Side-chain swaps in a minibinder for a Streptomyces Hsp70 protein

The target is a Streptomyces protein of the Hsp70 family of molecular chaperones, and the chain used here may be only one domain of it.

Target sequence: MARAVGIDLGTTNSVVSVLEGGEPTVITNSEGARTTPSVVAFSKNGEVLVGEVAKRQAVTNVERTARSIKRHMGDHDWRFPEHGDIDGKRYRPQEISARVLQKLKRDAEAYLGEDVTDAVITVPAYFD

Starting binder, 64 residues: RITLREAAEIFGFPGREIPREDLSPDARALLRRALRESRGLVAVVRREGDRITRLYAEDASENF

Predicted complex (target, then binder):
Amino acid sequence: MARAVGIDLGTTNSVVSVLEGGEPTVITNSEGARTTPSVVAFSKNGEVLVGEVAKRQAVTNVERTARSIKRHMGDHDWRFPEHGDIDGKRYRPQEISARVLQKLKRDAEAYLGEDVTDAVITVPAYFD
Amino acid sequence: RITLREAAEIFGFPGREIPREDLSPDARALLRRALRESRGLVAVVRREGDRITRLYAEDASENF
């Protein structure tokens, strides 16, 4: 029982859609928005926050909040944080993006009431 | 600028490609639309067990 969703991984925000009647429909996320900020934060109590929640706490958690990760996706040497670590670990861009994808999957499953096993993901080639 | 290898790393490099014929009707329809509308790489990622382990990727700038 495989449902598939479409994911547009934008540099600032991500959008999820699903086919309904053969047409893509943008899914509203768990916060009631049609977009999810591409922000991941490692809270001080050990939680991983994604999206608007991560964005809201960024000013008070600057060193543990990763944003604009997509501009580093082709840089295999880049790590987050760029200096120091998060509880002894440093993360590759794809590890950070995986957290965004996990949230998008959960939001899609909540909207559909079904499991989502496949995602069709669009990554912009360039915008320079 | 994004190569196939770079795309695989972006998605956690899940290992083996999903054969195109194994894509579900939903996945194929979404893929077709994405390839028409995108100027970048389009990938299909599948979960296997607890992990995302499969990747099918095409450069959307190339004709099907």

The site centers on the target strand from T117 to V123, which pairs with the binder's first strand through backbone hydrogen bonds. On one side, the binder's first helix reaches target M73 and Q94. On the other, its second helix lies over target R3 to G6, L19 and V120.

All structures and binding effects here are computed, and none is measured. Every swap is in the binder, and each mutant is made from and compared with the parent sequence, meaning the best design up to that point.

Mutant 1. The swaps are R1K, R39S and R46E. Binder R1, in a loop, forms a salt bridge with target D128, and R46, on the first strand, forms one with target D118. Loop residue R39 only grazes target A125. This variant has lower predicted affinity than the parent sequence and is dropped. The model cannot place it reliably on the target. A glutamate facing D118 would turn attraction into repulsion, a plausible cause, though the other swaps may contribute.

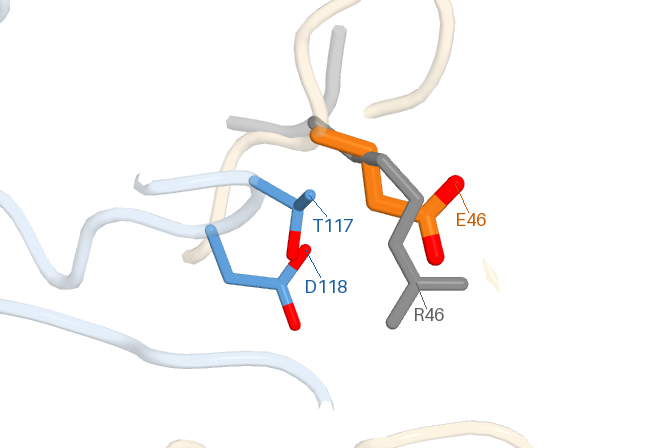
R46E beside target T117 and D118, with the old side chain in gray, the new one in orange and target residues in blue. In every panel, a dashed line is a polar contact in that particular model; the description keeps to bonds found in a majority of the models.

Mutant 2. This combines R1L, L30Y and V44I. Binder R1 pairs with target D128, and strand residue V44 brushes target A119 and V120. L30, on the second helix, rests against target A4, V5, G6, L19 and V120. Carrying these swaps, the binder is probably much weaker than the parent sequence. No dependable binding mode emerges. Tyrosine may be too bulky and polar for the patch under position 30, but its effect is not isolated.

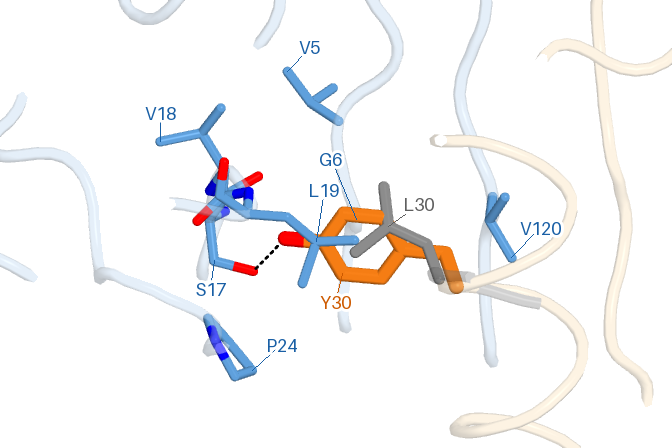
L30Y with target V5, G6, L19, V120 and their neighbors.

Mutant 3. R1F and L30V revisit the partners of target D128 and the L19/V120 patch. They come with A43V, at a strand position whose backbone bonds to target I121. The mutant should bind more tightly than the parent sequence, and it becomes the new parent. F1 has no lasting target contact, so the D128 salt bridge appears dispensable. V30 touches target A4, L19 and V120, and V43 keeps the backbone bond. Binder D26 gains a hydrogen bond to the target A4 backbone and F11 reaches target L9, while the E9 bond to target Q94 and the R33 salt bridge to target E23 disappear. A smaller residue at 30 may let the helix settle, and valine suits a strand, but the credit is shared.

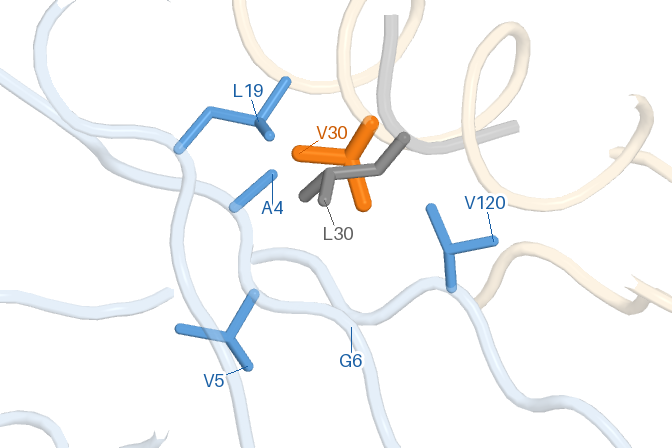
L30V with target A4, V5, G6, L19 and V120.

Mutant 4. The swaps are F11M, V30R and V43T. Binder F11, on the first helix, contacts target L9, M73 and V123, V30 covers the L19/V120 patch, and V43 pairs with target I121. These swaps are expected to leave a far weaker binder, and no trustworthy complex is obtained. Arginine brings charge to a nonpolar patch, threonine adds polarity to the pairing strand and methionine gives up a rigid ring. Any of these could be costly.

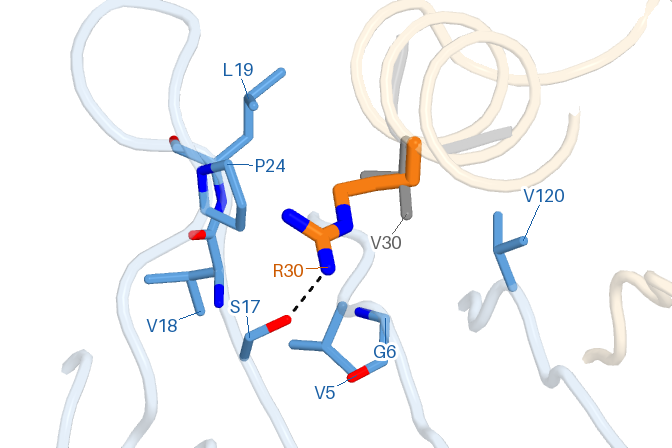
V30R with target V5, G6, L19, P24, V120 and nearby residues.

Mutant 5. Here F11L accompanies V45R and S61F. Binder F11 lies against target L9, M73 and V123. V45 bonds to the target A119 backbone and touches A119 and I121, while loop residue S61 skims target A125. Predicted affinity falls far below that of the parent sequence, and the binder's placement is uncertain. A charge forced against A119 and I121 is a likely problem, perhaps compounded by losing the ring at 11.

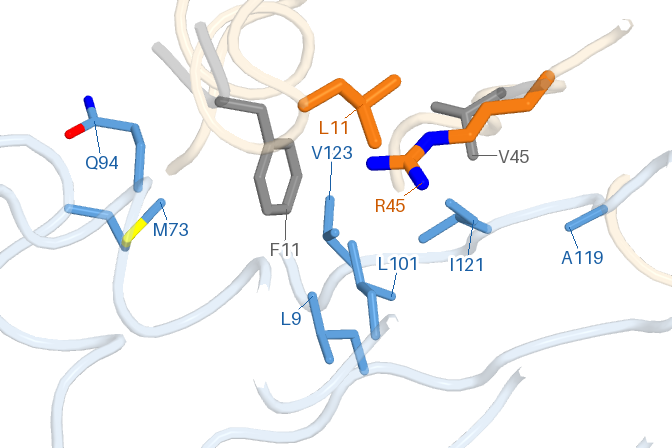
V45R and F11L with target L9, M73, L101, A119, I121 and V123.

Mutant 6. The swaps are I10R, V45I and R47F. Binder I10, on the first helix, touches target M73 and G74 and makes a backbone hydrogen bond to Q94. V45 sits on target A119 and I121. R47 bonds to the target T117 backbone, but its positive charge lies close to target K105. With these swaps the binder is probably much stronger, and all three are carried forward. F47 keeps the backbone bond and nestles against target L101, Q102, K105 and A119. I45 retains valine's contacts, and R10 touches only G74. Binder F13 also gains target Q94 and A98, and R33 recovers its salt bridge to target E23. Replacing charge repulsion with aromatic packing at 47 is the most persuasive explanation, although that swap is not tested alone.

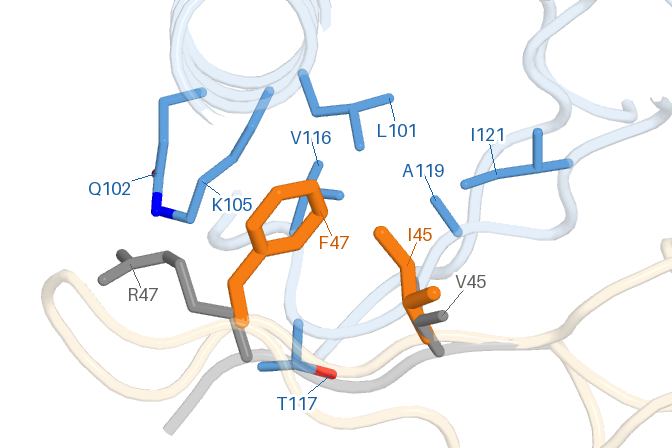
R47F and V45I with target L101, Q102, K105, T117, A119 and I121.

Mutant 7. The single swap R54M changes a second-strand residue that has no persistent target contact. The mutant should bind more strongly than the parent sequence and takes its place. M54 has no persistent contact either. Binder V43 now packs against target I121, while F11 loses I121 and F13 loses target A98. These shifts do not clearly explain the gain, which may be indirect.

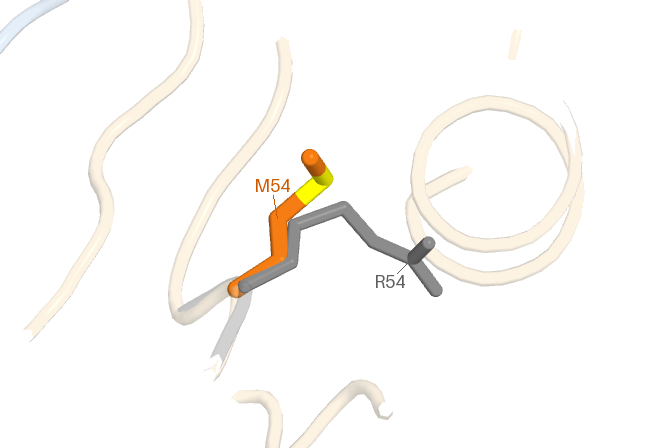
R54M, with no target residue close enough to be drawn.

Mutant 8. G15P, D50E and E62A all fall in loops. Binder G15 and E62 make no regular target contact, and D50 just reaches target Q102. Swapping them in is predicted to leave an equally good binder, so the parent sequence stays. E50 remains marginal and the other two stay clear, while binder F13 loses target Q94. These loop positions seem to contribute little.

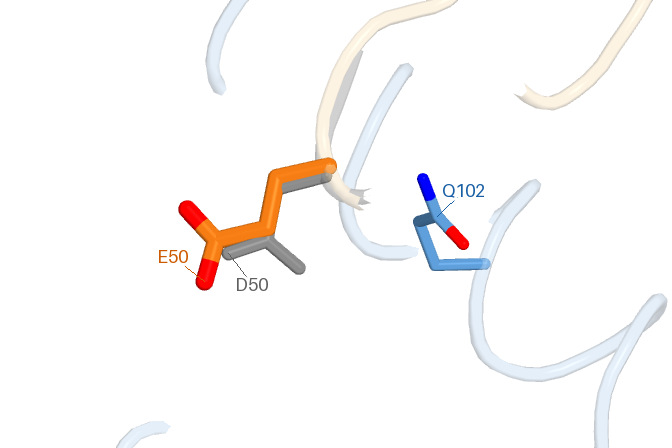
D50E near target Q102.

Mutant 9. The swaps are R10F, V30F and F47Y. Binder R10 now shares a backbone bond with target G74, V30 touches target L19 and V120, and F47 lies among target L101, Q102, K105 and A119. The variant's modelled affinity is lower than the parent's, and it is set aside. F10 touches M73 and G74 but lacks the backbone bond. F30 spreads onto target A4 to G6, S17 and V18, and Y47 bonds to the L101 backbone but loses A119. Broader contact is evidently not enough, perhaps because the extra bulk disturbs the fit.

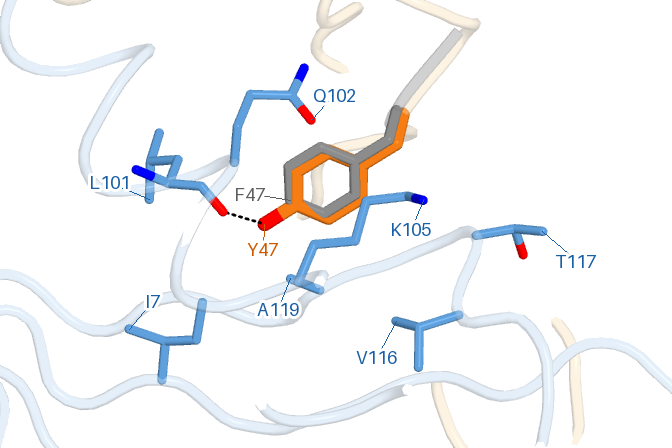
F47Y with target L101, Q102, K105, T117, A119 and nearby residues.

Mutant 10. I18V shortens a binder loop residue that makes no sustained contact with the target. Carrying it, the binder is probably no different in strength from the parent sequence, which is retained. V18 also stays off the interface, so the missing methyl group likely matters little.

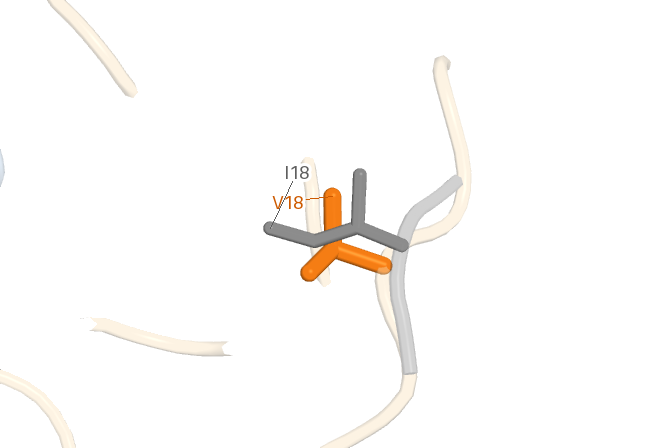
I18V, with no target residue near enough to show.

Mutant 11. I2L, R20E and D50E are all loop swaps. Of the old residues, only D50 meets the target, lightly, at Q102. The mutant should bind about as well as the parent sequence and is not adopted. Contacts are unchanged. Even the charge reversal at 20 seems tolerated, presumably because it lies outside the interface.

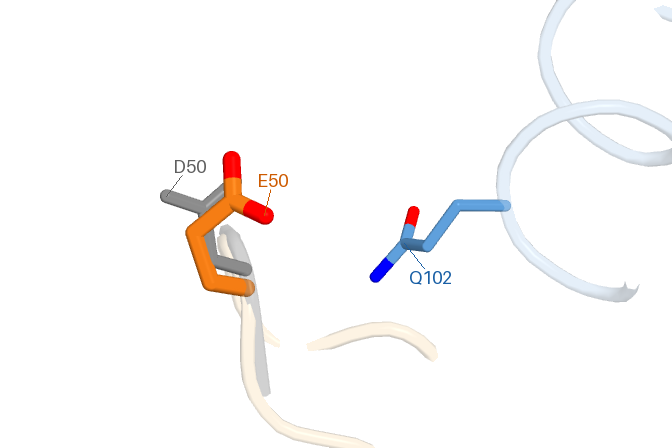
D50E and target Q102.

Mutant 12. The swaps are F13L, L31Q and L41V. Binder loop residue F13 touches target Q94 and L101, and L31, on the second helix, touches target V120. Strand residue L41 bonds to the target V123 backbone and leans on Y126. These swaps are expected to weaken binding, so none is kept. L13 loses steady contact, Q31 sets a polar group against V120, and V41 keeps the backbone bond but trades Y126 packing for V123. Reduced nonpolar coverage probably accounts for the decline.

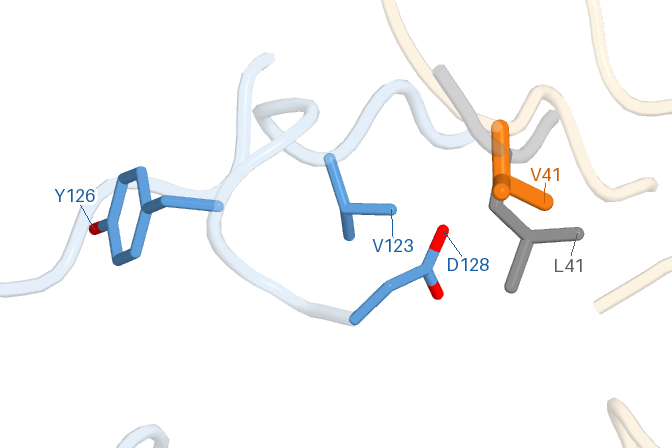
L41V with target V123, Y126 and D128.

Mutant 13. The lone swap is I45K, where binder isoleucine covers target A119 and I121. Predicted affinity is far lower than for the parent sequence. K45 keeps the backbone bond and the I121 contact but stops packing on A119, and binder F13 loses target Q94 and L101. Gains elsewhere, including binder I52 against target Q102, do not compensate. This isolates position 45, where the likely penalty is burying a charge in nonpolar surroundings. The same reasoning fits V45R in mutant 5.

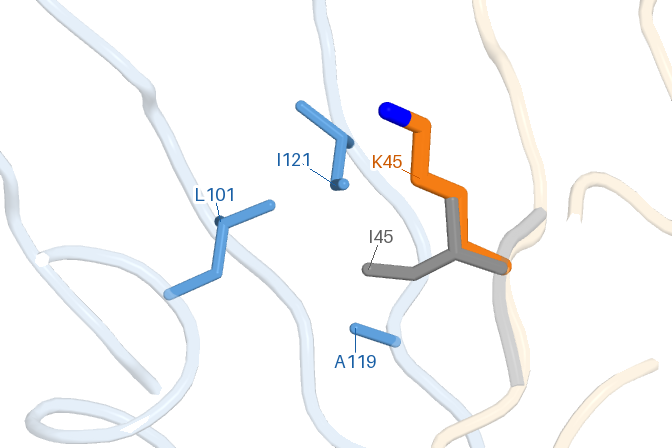
I45K with target L101, A119 and I121.

Mutant 14. This combines F11K, V43L and I45V. Binder F11 contacts target M73 and V123, V43 contacts target I121, and I45 contacts target A119 and I121. The resulting binder is probably much weaker than the parent sequence. K11 has no stable contact, L43 keeps its backbone bond but no longer packs on I121, and binder F13 loses target Q94. V45 preserves its contacts and was present in earlier parents, so suspicion falls mainly on F11K, with V43L possibly adding to the loss.

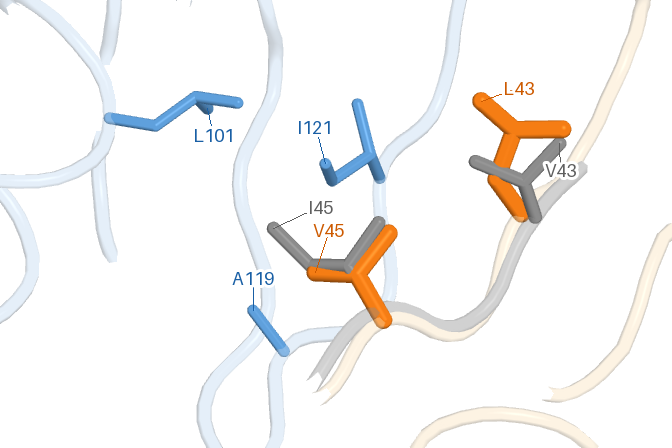
I45V and V43L with target L101, A119 and I121.

Mutant 15. I2L is tested alone, at a binder loop position without a lasting target contact. The mutant should bind much as the parent sequence does, and the parent stays. L2 gains no contact, consistent with mutant 11.

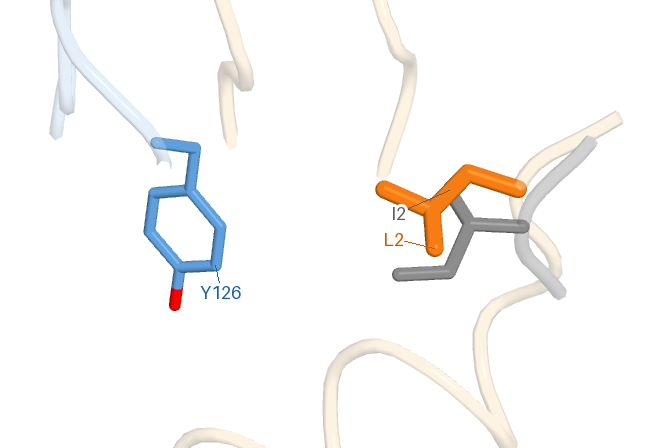
I2L near target Y126.

Mutant 16. D50E is tested alone, where the binder's aspartate grazes target Q102. The swap is predicted to leave binding essentially unchanged and is not kept. Glutamate has the same charge, and its extra reach apparently finds nothing useful.

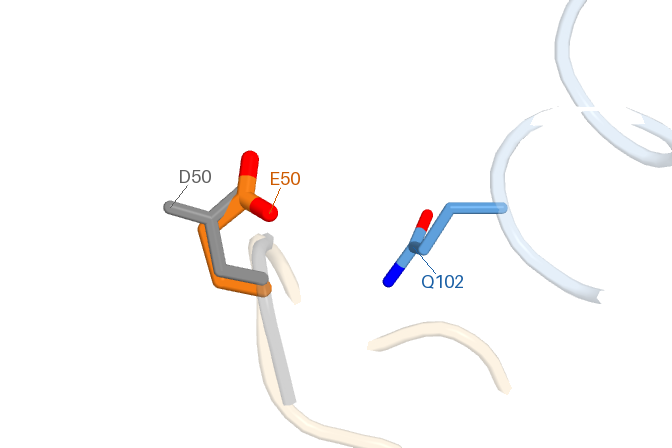
D50E beside target Q102.

Mutant 17. The swap is D26E, on the second helix. Binder D26 packs against target R3 and A4, forming a salt bridge with R3 and a hydrogen bond to the A4 backbone. Computed affinity is similar to the parent's, so aspartate remains. E26 preserves these interactions, although binder F47 loses target A119. The site seems to accept either acidic side chain.

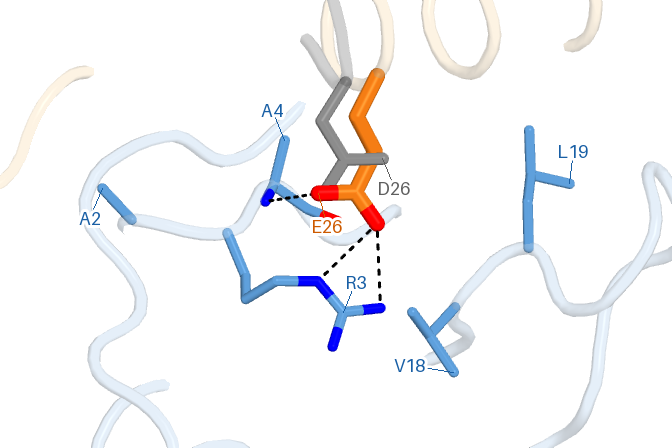
D26E with target A2, R3, A4, V18 and L19.

Mutant 18. The swaps are R10Y, G12S and F47S. Binder R10 bonds to the target G74 backbone, loop residue G12 skirts target Q94, and F47 packs against target L101, Q102, K105 and A119. Carrying these, the binder is probably far weaker than the parent sequence. Y10 touches target M73 and F127 but loses the G74 bond, and S12 touches Q94. S47 keeps its T117 backbone bond but packs only on K105, and binder G49 loses its hydrogen bond to Q102. Removing the ring at 47 is the likeliest cause, in line with mutant 6, though the other swaps may share responsibility.

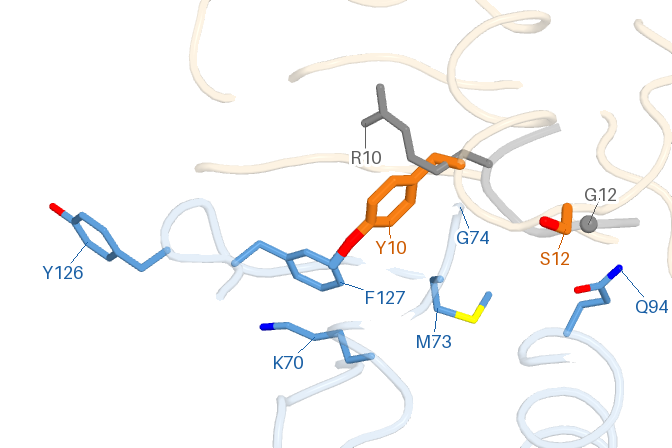
R10Y and G12S with target M73, G74, Q94, F127 and nearby residues.

The best design is mutant 7, which carries R1F, I10R, L30V, A43V, V45I, R47F and R54M. It is predicted to bind far better than the starting design, and its interface is modelled with confidence.

Final binder: FITLREAAERFGFPGREIPREDLSPDARAVLRRALRESRGLVVVIRFEGDRITMLYAEDASENF

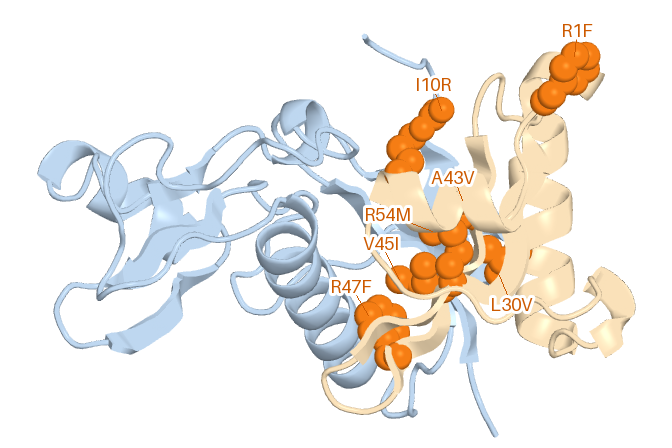
The whole final complex, with the target in pale blue, the binder in pale orange and side chains that differ from the start as orange spheres.

For this target, the predictions favor a binder strand whose positions 41, 43, 45 and 47 pair with the backbone of target V123, I121, A119 and T117 and carry nonpolar side chains. Position 45 suits isoleucine or valine, and position 47 suits phenylalanine against target L101 and K105. The best design has leucine at 41 and valine at 43. Around the strand, the predictions favor phenylalanines at 11 and 13, a compact nonpolar residue at 30 and leucine at 31, though this evidence comes from combined swaps.

Charge is favored where it has a partner, with an acid at binder 26 facing target R3 and arginine at 46 facing target D118. R10 and M54 are worth keeping, although their roles are unclear, and loop positions 2, 18 and 50 tolerate conservative swaps. The clearest thing to avoid is a positive charge at 45. The predictions also argue, less directly, against lysine at 11, bulk or charge at 30, an acid at 46, and a small polar or positively charged residue at 47.